User: The target is RuvC, a bacterial enzyme that cuts DNA crossover junctions. The site in question mixes exposed hydrophobic side chains with arginines, so a binder has to cover greasy surface while accommodating positive charge. How does a nanobody manage both?

Target: MIILGIDPGTATTGFGVLKTDGKTEKYELIDWGWIKTDKDSLRENRLVTIHEEMLAILKKHKPDVLAIERLFFATNVKTAMAVSESLGVIRLAAAKQKIPVFDYAPMSIKLVVGGSGKADKILMKATVRKLLSIRAPNHKKTYFDDVCDALAVAICHHRRTVTGYTETSNTETQKTTKQKHVTRNHRKKNTETQNEITPKL

Starting nanobody: QVQLQESGGGLVQPGGSLRLSCAASGSTFTISFMGWYRQVPGKERELVATIDDFGYKIFADSARGRFTISRGNAKNTVYLQMNNLKPEDTAVYYCWSLDEERGDLETWGQGTQVTVSS

Structure prediction before any mutation:
Amino acid sequence: MIILGIDPGTATTGFGVLKTDGKTEKYELIDWGWIKTDKDSLRENRLVTIHEEMLAILKKHKPDVLAIERLFFATNVKTAMAVSESLGVIRLAAAKQKIPVFDYAPMSIKLVVGGSGKADKILMKATVRKLLSIRAPNHKKTYFDDVCDALAVAICHHRRTVTGYTETSNTETQKTTKQKHVTRNHRKKNTETQNEITPKL
Amino acid sequence: QVQLQESGGGLVQPGGSLRLSCAASGSTFTISFMGWYRQVPGKERELVATIDDFGYKIFADSARGRFTISRGNAKNTVYLQMNNLKPEDTAVYYCWSLDEERGDLETWGQGTQVTVSS
């Protein structure tokens, strides 16, 4: 199972690509990076850049899912609107590639990955490094820290979709966790209905 | 709005068991996590256990192996089974819920006292 995590932004959008067996906390970091745009370019051209680079990432890695941090209105509505436009072109790229998109709230990501809804950035980064078995010191720390939030979203998705994980002996009492992907956060009031694991376009 | 109603607290001897219940009412359709926190006087509130809408469970180290958490999704109810209770489990236990779709909206119950003493 390949999970693409996204930390959306206006000038910089972080991404991380994780491979997992879909059953354990064993992760392989396949790729990571960011999409950068020129802040002096027209908004429309920046959105084209985000969309085209997202398509290239999706075509290169062919992830099974795209996991995104859910946008909330914060103290800066202008920034939230700009990030929302970036999210739109990211979702469009996923739709063109028929890749399902899952959203996770910031507190959920902190709770699931950091063990507390109040986990700070230091704890989140340390936890992601430990889970990915990253031992690189110094200079690699700087690059990794730039995408830690995107990787945390991908880990959050994997953990929440692994149901009945037990640390004790091999007593098999749970069904496959893949069945729970189908029951994702669907609202009945939406015009869109999800009846299968693949999203509709 | 969501309201949380706890029940099942009380006095128990060391080694004993208690079952806490919490029922959510109101606008509950988008609740993603439900669970329990506890607070000892003079300390910060700490996580005990949570369960999400997919059945993913999170336990504090102090609770792991002794406590279990379950939910009746149709009733929006969460249960905490506490076994082999110890004096250090004495605290006020708060039901907690998280609505991810409503801006990480947290809701808290009023709390129920659990006392473990001979």

Reply: All structures and outcomes here are computed, with no experiment behind them. Numbering is sequential along each chain, not by an antibody scheme.

At the start, binder F33, Y56 and I58 together cover target L111 and V112, while CDR3 lies against target M107. Binder D52, D53 and E100 all form salt bridges with target R160. Each variant is made from the incumbent, the best design so far, and compared with it.

User: How do T30→I, F33→W and E100→R affect binding strength?

Reply: Predicted strength falls sharply, and no reliable pose emerges. In CDR1, T30 has no lasting contact, while F33 rests on target L111, V112 and R160. E100, in CDR3, hydrogen-bonds to target S108 and pairs with R160. Arginine there plausibly turns attraction into repulsion, though three simultaneous replacements leave the cause open.

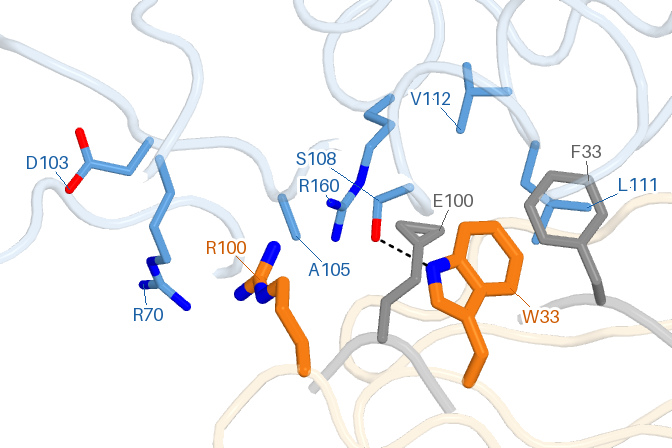
E100→R and F33→W near target S108, L111, V112 and R160, with old side chains gray, new ones orange and target residues blue. In every panel, a dashed line is a polar contact in that particular model; the text goes by what most predictions agree on, which may be fewer bonds.

User: What affinity change is expected for Y56→Q with I58→F?

Reply: A large predicted decrease, with no dependable bound structure. These CDR2 residues share target V112, with Y56 also lying against R159 and R160, and I58 against L111. Glutamine gives up a broad ring, and phenylalanine may fit poorly in isoleucine's place.

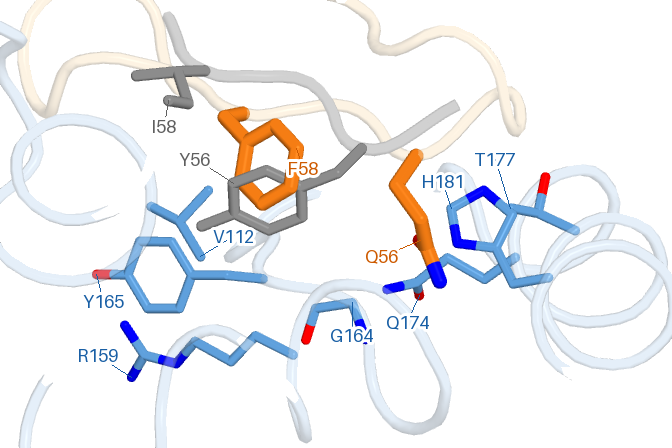
Y56→Q and I58→F near target V112, R159 and Y165.

User: Is E100→W with E106→L an upgrade on the incumbent?

Reply: No, it is a steep predicted downgrade that leaves the pose uncertain. Tryptophan cannot keep E100's salt bridge to target R160, and leucine replaces a CDR3 acid touching target M107. The extra hydrophobic surface may not repay the lost polar contacts.

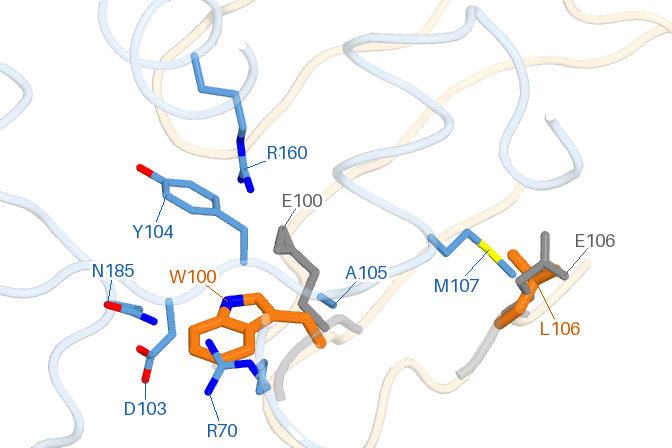
E100→W and E106→L, overlaid on the incumbent's pose, near target A105, M107 and R160.

User: What's the verdict on L98→K?

Reply: Strongly unfavorable in the prediction, with no convincing pose. Binder L98, in CDR3, sits against target M107. This lone replacement suggests that a charged amine is poorly tolerated beside that nonpolar methionine.

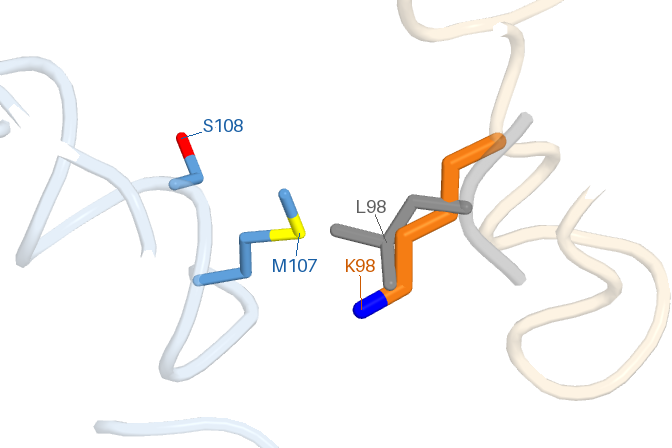
L98→K near target M107 and S108.

User: What is the impact of F33→W, Y56→W and G103→W?

Reply: Modelled binding weakens greatly, and the nanobody finds no clear placement. F33 and Y56 already cover target V112 and R160, whereas CDR3's G103 only grazes target F72. Three tryptophans may crowd the interface, but none can be singled out.

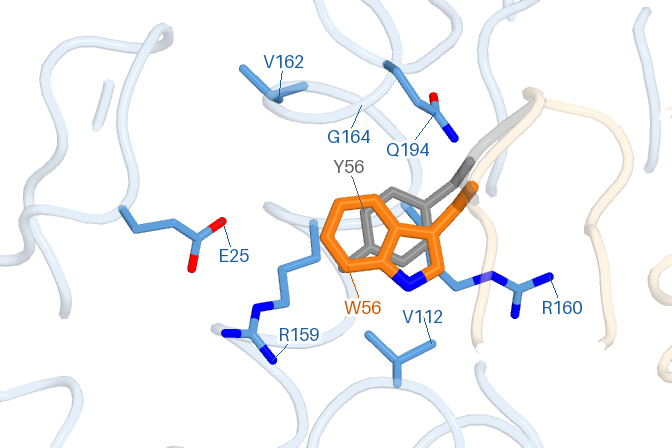
Y56→W near target V112, R159 and R160.

User: How should affinity change with E101→L and G103→E?

Reply: It is predicted to increase, so this variant becomes the incumbent. Binder position 101 stays peripheral, brushing target R70 and F72 instead of R70, N185 and R187. E103 now lies against F72, which glycine scarcely reached. Glutamate's methylenes may supply useful packing, although the pose also moves and the two replacements share the credit.

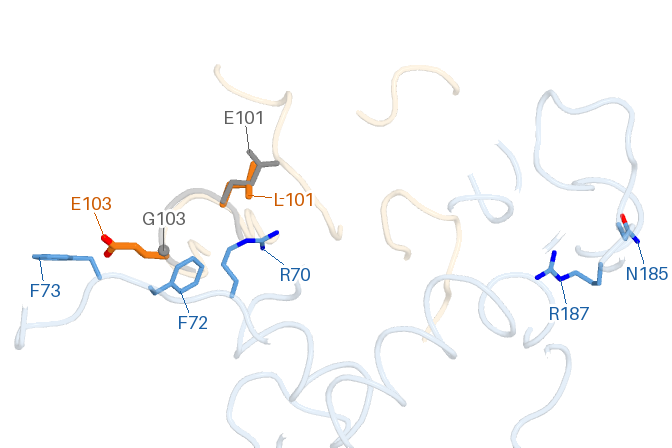
E101→L and G103→E near target R70, F72 and F73.

User: Do G55→D, Y56→L and K57→T make an upgrade?

Reply: No, a predicted downgrade. In CDR2, position 55 stays out of steady contact and 57 remains marginal. In a shifted pose, L56 keeps target V112 but trades R159 and R160 for G164 and T166. Losing a ring suited to lying along arginines may matter, even though binder F33 gains target S108.

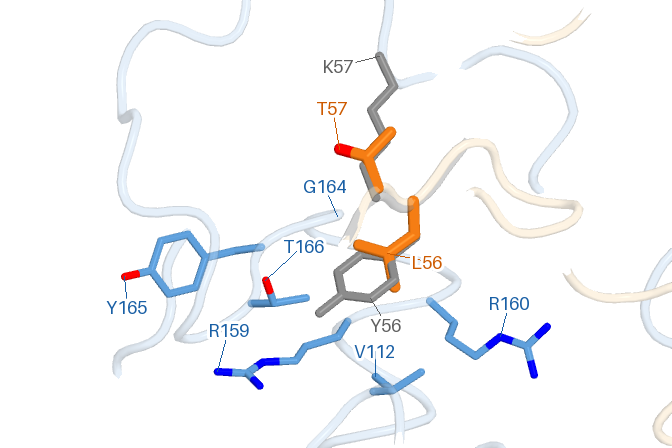
Y56→L and K57→T, with the incumbent overlaid on the new pose, near target V112, R159, R160 and T166.

User: What's the verdict on D53→T, D104→E and E106→D?

Reply: Very unfavorable, with much weaker binding expected. Neutral T53 loses the salt bridge to target R160. Binder 104 loses its packing on target F72 and M107 and its hydrogen bond to the M107 backbone, and 106 also lets go of M107. The pose shifts, and binder E100 loses a bond to the target A105 backbone. The two acid swaps preserve charge, so reach may matter too.

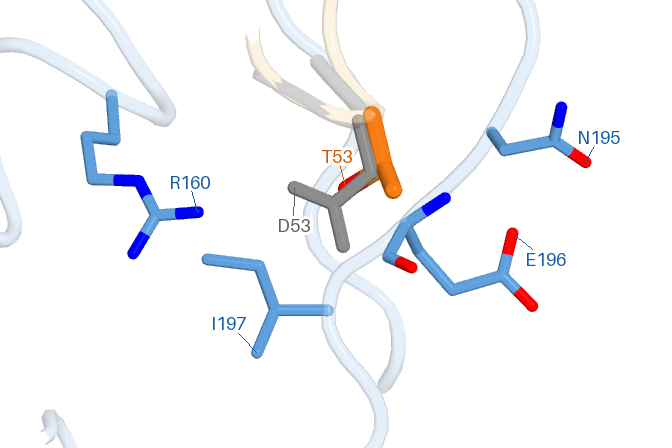
D53→T near target R160, with the incumbent overlaid on the new pose.

User: What does E103→F do to binding strength?

Reply: Predicted strength decreases. F103 still meets target F72 and adds I197 as the pose moves, so the contacts do not explain the loss. Pairing one ring with another brings no automatic gain.

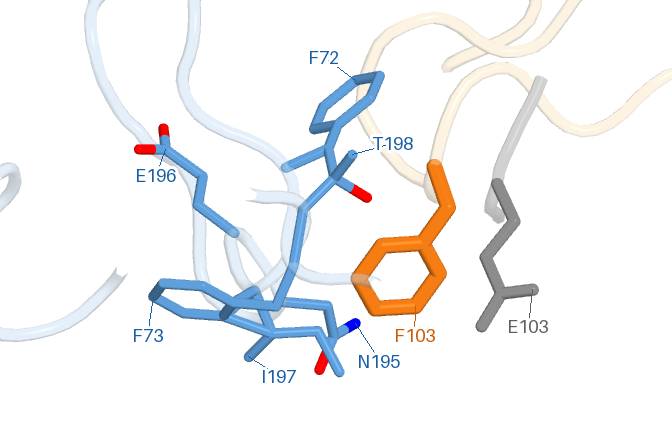
E103→F near target F72, F73 and I197.

User: What change is expected from G55→F with E100→V?

Reply: A large drop in computed affinity, without a trustworthy pose. G55 has no steady contact, but E100 hydrogen-bonds to target R70, A105 and S108 and pairs with R160. Valine's side chain can offer neither hydrogen bonds nor charge, making it the likelier cause, though F55 may contribute.

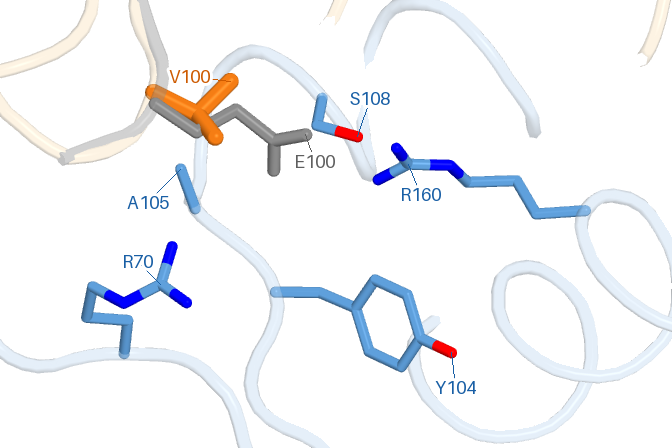
E100→V, overlaid on the incumbent's pose, near target R70, A105, S108 and R160.

User: Is F59→L with D104→Q an upgrade?

Reply: No, it is predicted to be a sideways move, and the incumbent stays. Binder position 59 has no lasting contact either way. Q104 keeps target F72, M107 and the M107 backbone bond, adding A105 and P106, while the pose adjusts and binder E100 loses its backbone bond to target R70. Negative charge at 104 seems dispensable when those M107 contacts survive.

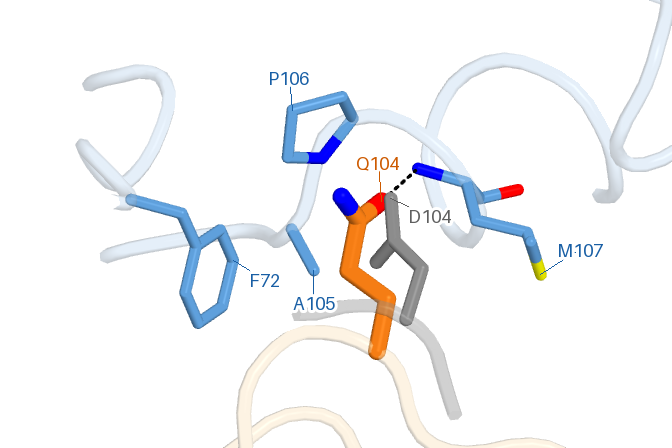
D104→Q near target F72, A105, P106 and M107.

User: What's the verdict on D53→E, G55→I and I58→Q?

Reply: Favorable, with stronger predicted binding, and all three carry forward. E53 preserves the salt bridge to target R160. Where glycine had no steady contact, I55 nestles against target T161, V162 and G164 and forms a backbone-to-backbone hydrogen bond with R160. Q58 exchanges packing on target L111 for a bond to the G115 backbone. The pose shifts, and binder F33 gains target S108. CDR2's wider grip plausibly helps, but no replacement is isolated.

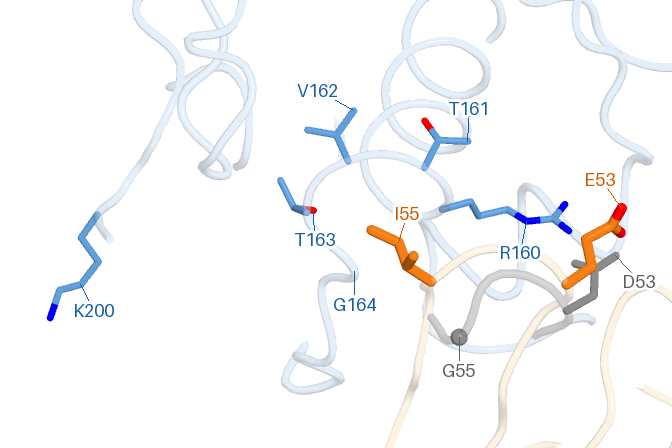
G55→I and D53→E near target R160, T161, V162 and G164.

User: How do Q58→I and E100→L affect binding?

Reply: They greatly weaken it in the prediction, leaving no settled pose. Isoleucine removes Q58's side-chain bond to target G115, and leucine removes the acid serving target S108 and R160. Earlier incumbents tolerate I58, so suspicion falls mainly on L100.

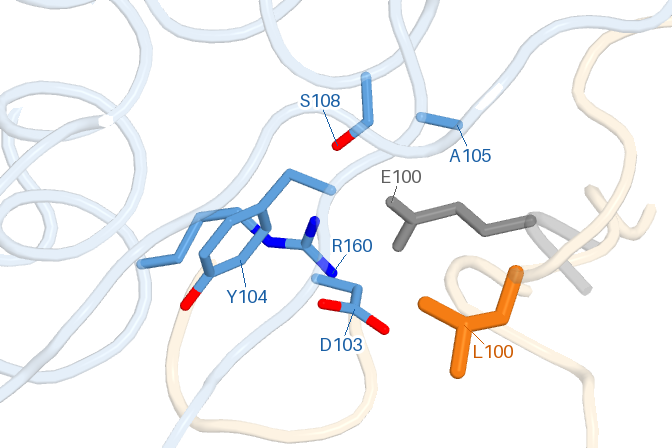
E100→L near target A105, S108 and R160.

User: What affinity change is expected for S32→R, D52→R and I55→E?

Reply: A large computed decrease, and the binding mode becomes unclear. Binder S32 skims target R160 and D52 forms a salt bridge with it, so arginines at both probably repel it. E55 also puts charge where isoleucine meets target V162. Any of these could contribute.

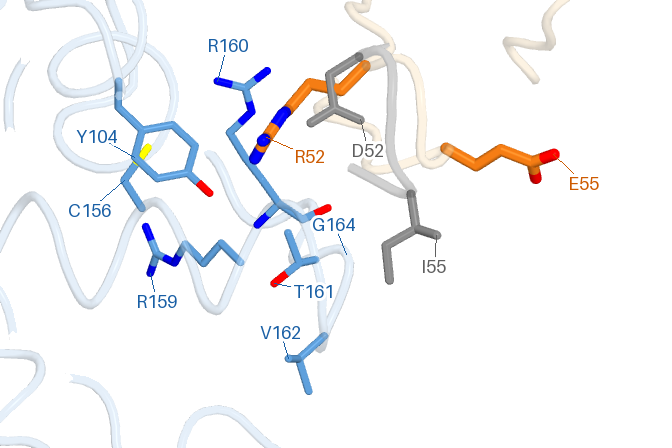
I55→E and D52→R, overlaid on the incumbent's pose, near target R159, R160, T161 and V162.

User: Is T30→G an upgrade?

Reply: Yes, a predicted upgrade, and it joins the incumbent. Neither residue at this CDR1 position holds the target, so direct contacts do not explain it. Elsewhere, binder E103 gains a hydrogen bond to the target F73 backbone, and D104 gains packing on target A105. Glycine's flexibility may help the loops settle.

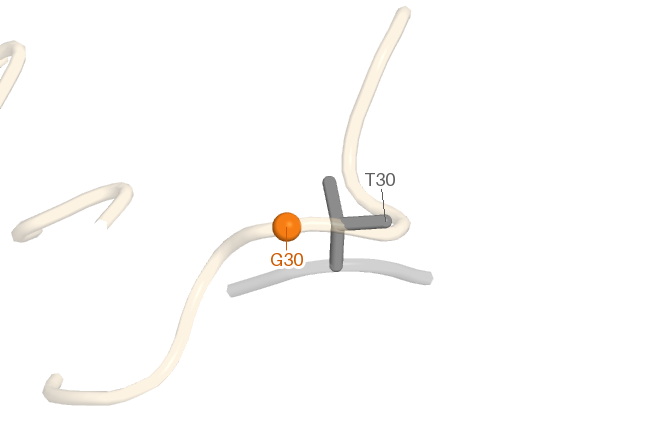
T30→G, with no target residue close enough to draw.

User: What's the verdict on F54→L with E106→R?

Reply: Unfavorable, with weaker binding expected. Binder F54 lies on target R160 and T161, which leucine hardly reaches, while R106 still touches target M107. The shifted pose adds a few contacts, including binder W96 on target L111, but breaks I55's backbone bond to R160. A looser hold around that arginine may be the cost, though the charge reversal at 106 could also matter.

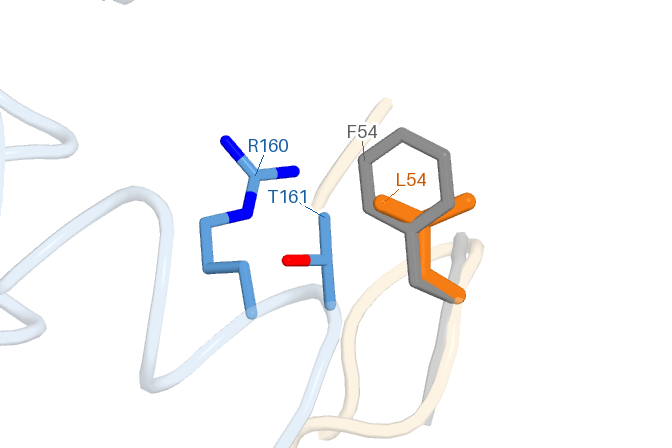
F54→L near target R160 and T161, with the incumbent overlaid on the new pose.

User: Which design is best overall?

Reply: The one carrying T30→G, D53→E, G55→I, I58→Q, E101→L and G103→E. It is predicted to bind far better than the start, with a confidently modelled interface.

Final nanobody: QVQLQESGGGLVQPGGSLRLSCAASGSTFGISFMGWYRQVPGKERELVATIDEFIYKQFADSARGRFTISRGNAKNTVYLQMNNLKPEDTAVYYCWSLDELREDLETWGQGTQVTVSS

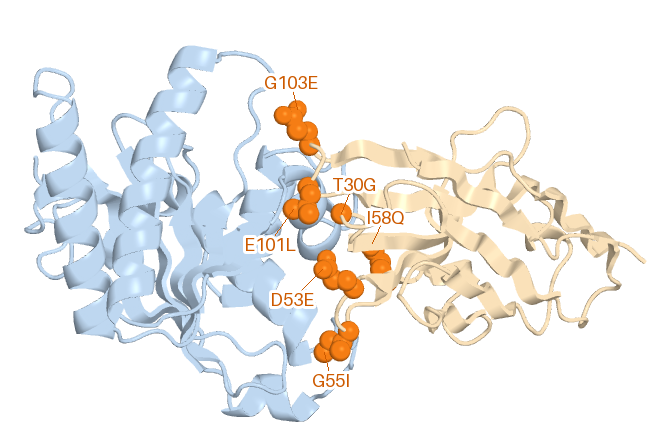
The final complex, with the target pale blue, the binder pale orange and side chains that differ from the start as orange spheres.

User: What does this target want from a binder?

Reply: The predictions favor surrounding target R160 with acids at binder 52, 53 and 100, and with aromatic rings at 33, 54 and 56. F33 and Y56 also cover the target's L111 and V112 patch between them. The best design extends this grip with isoleucine at 55, against target T161 and V162, and glutamine at 58, bonded to the G115 backbone.

Around target M107, they favor leucine at binder 98 and a side chain at 104 that keeps the backbone hydrogen bond, as aspartate and glutamine do. Glutamate is preferred to phenylalanine at binder 103, beside target F72, and glycine to threonine at 30.

They disfavor lysine at 98, positive charge facing target R160, and tryptophans in place of the rings at 33 and 56. Every variant that gives up binder E100 loses its pose. Most of these lessons rest on combined replacements, so they are firmer as a pattern than for any single residue.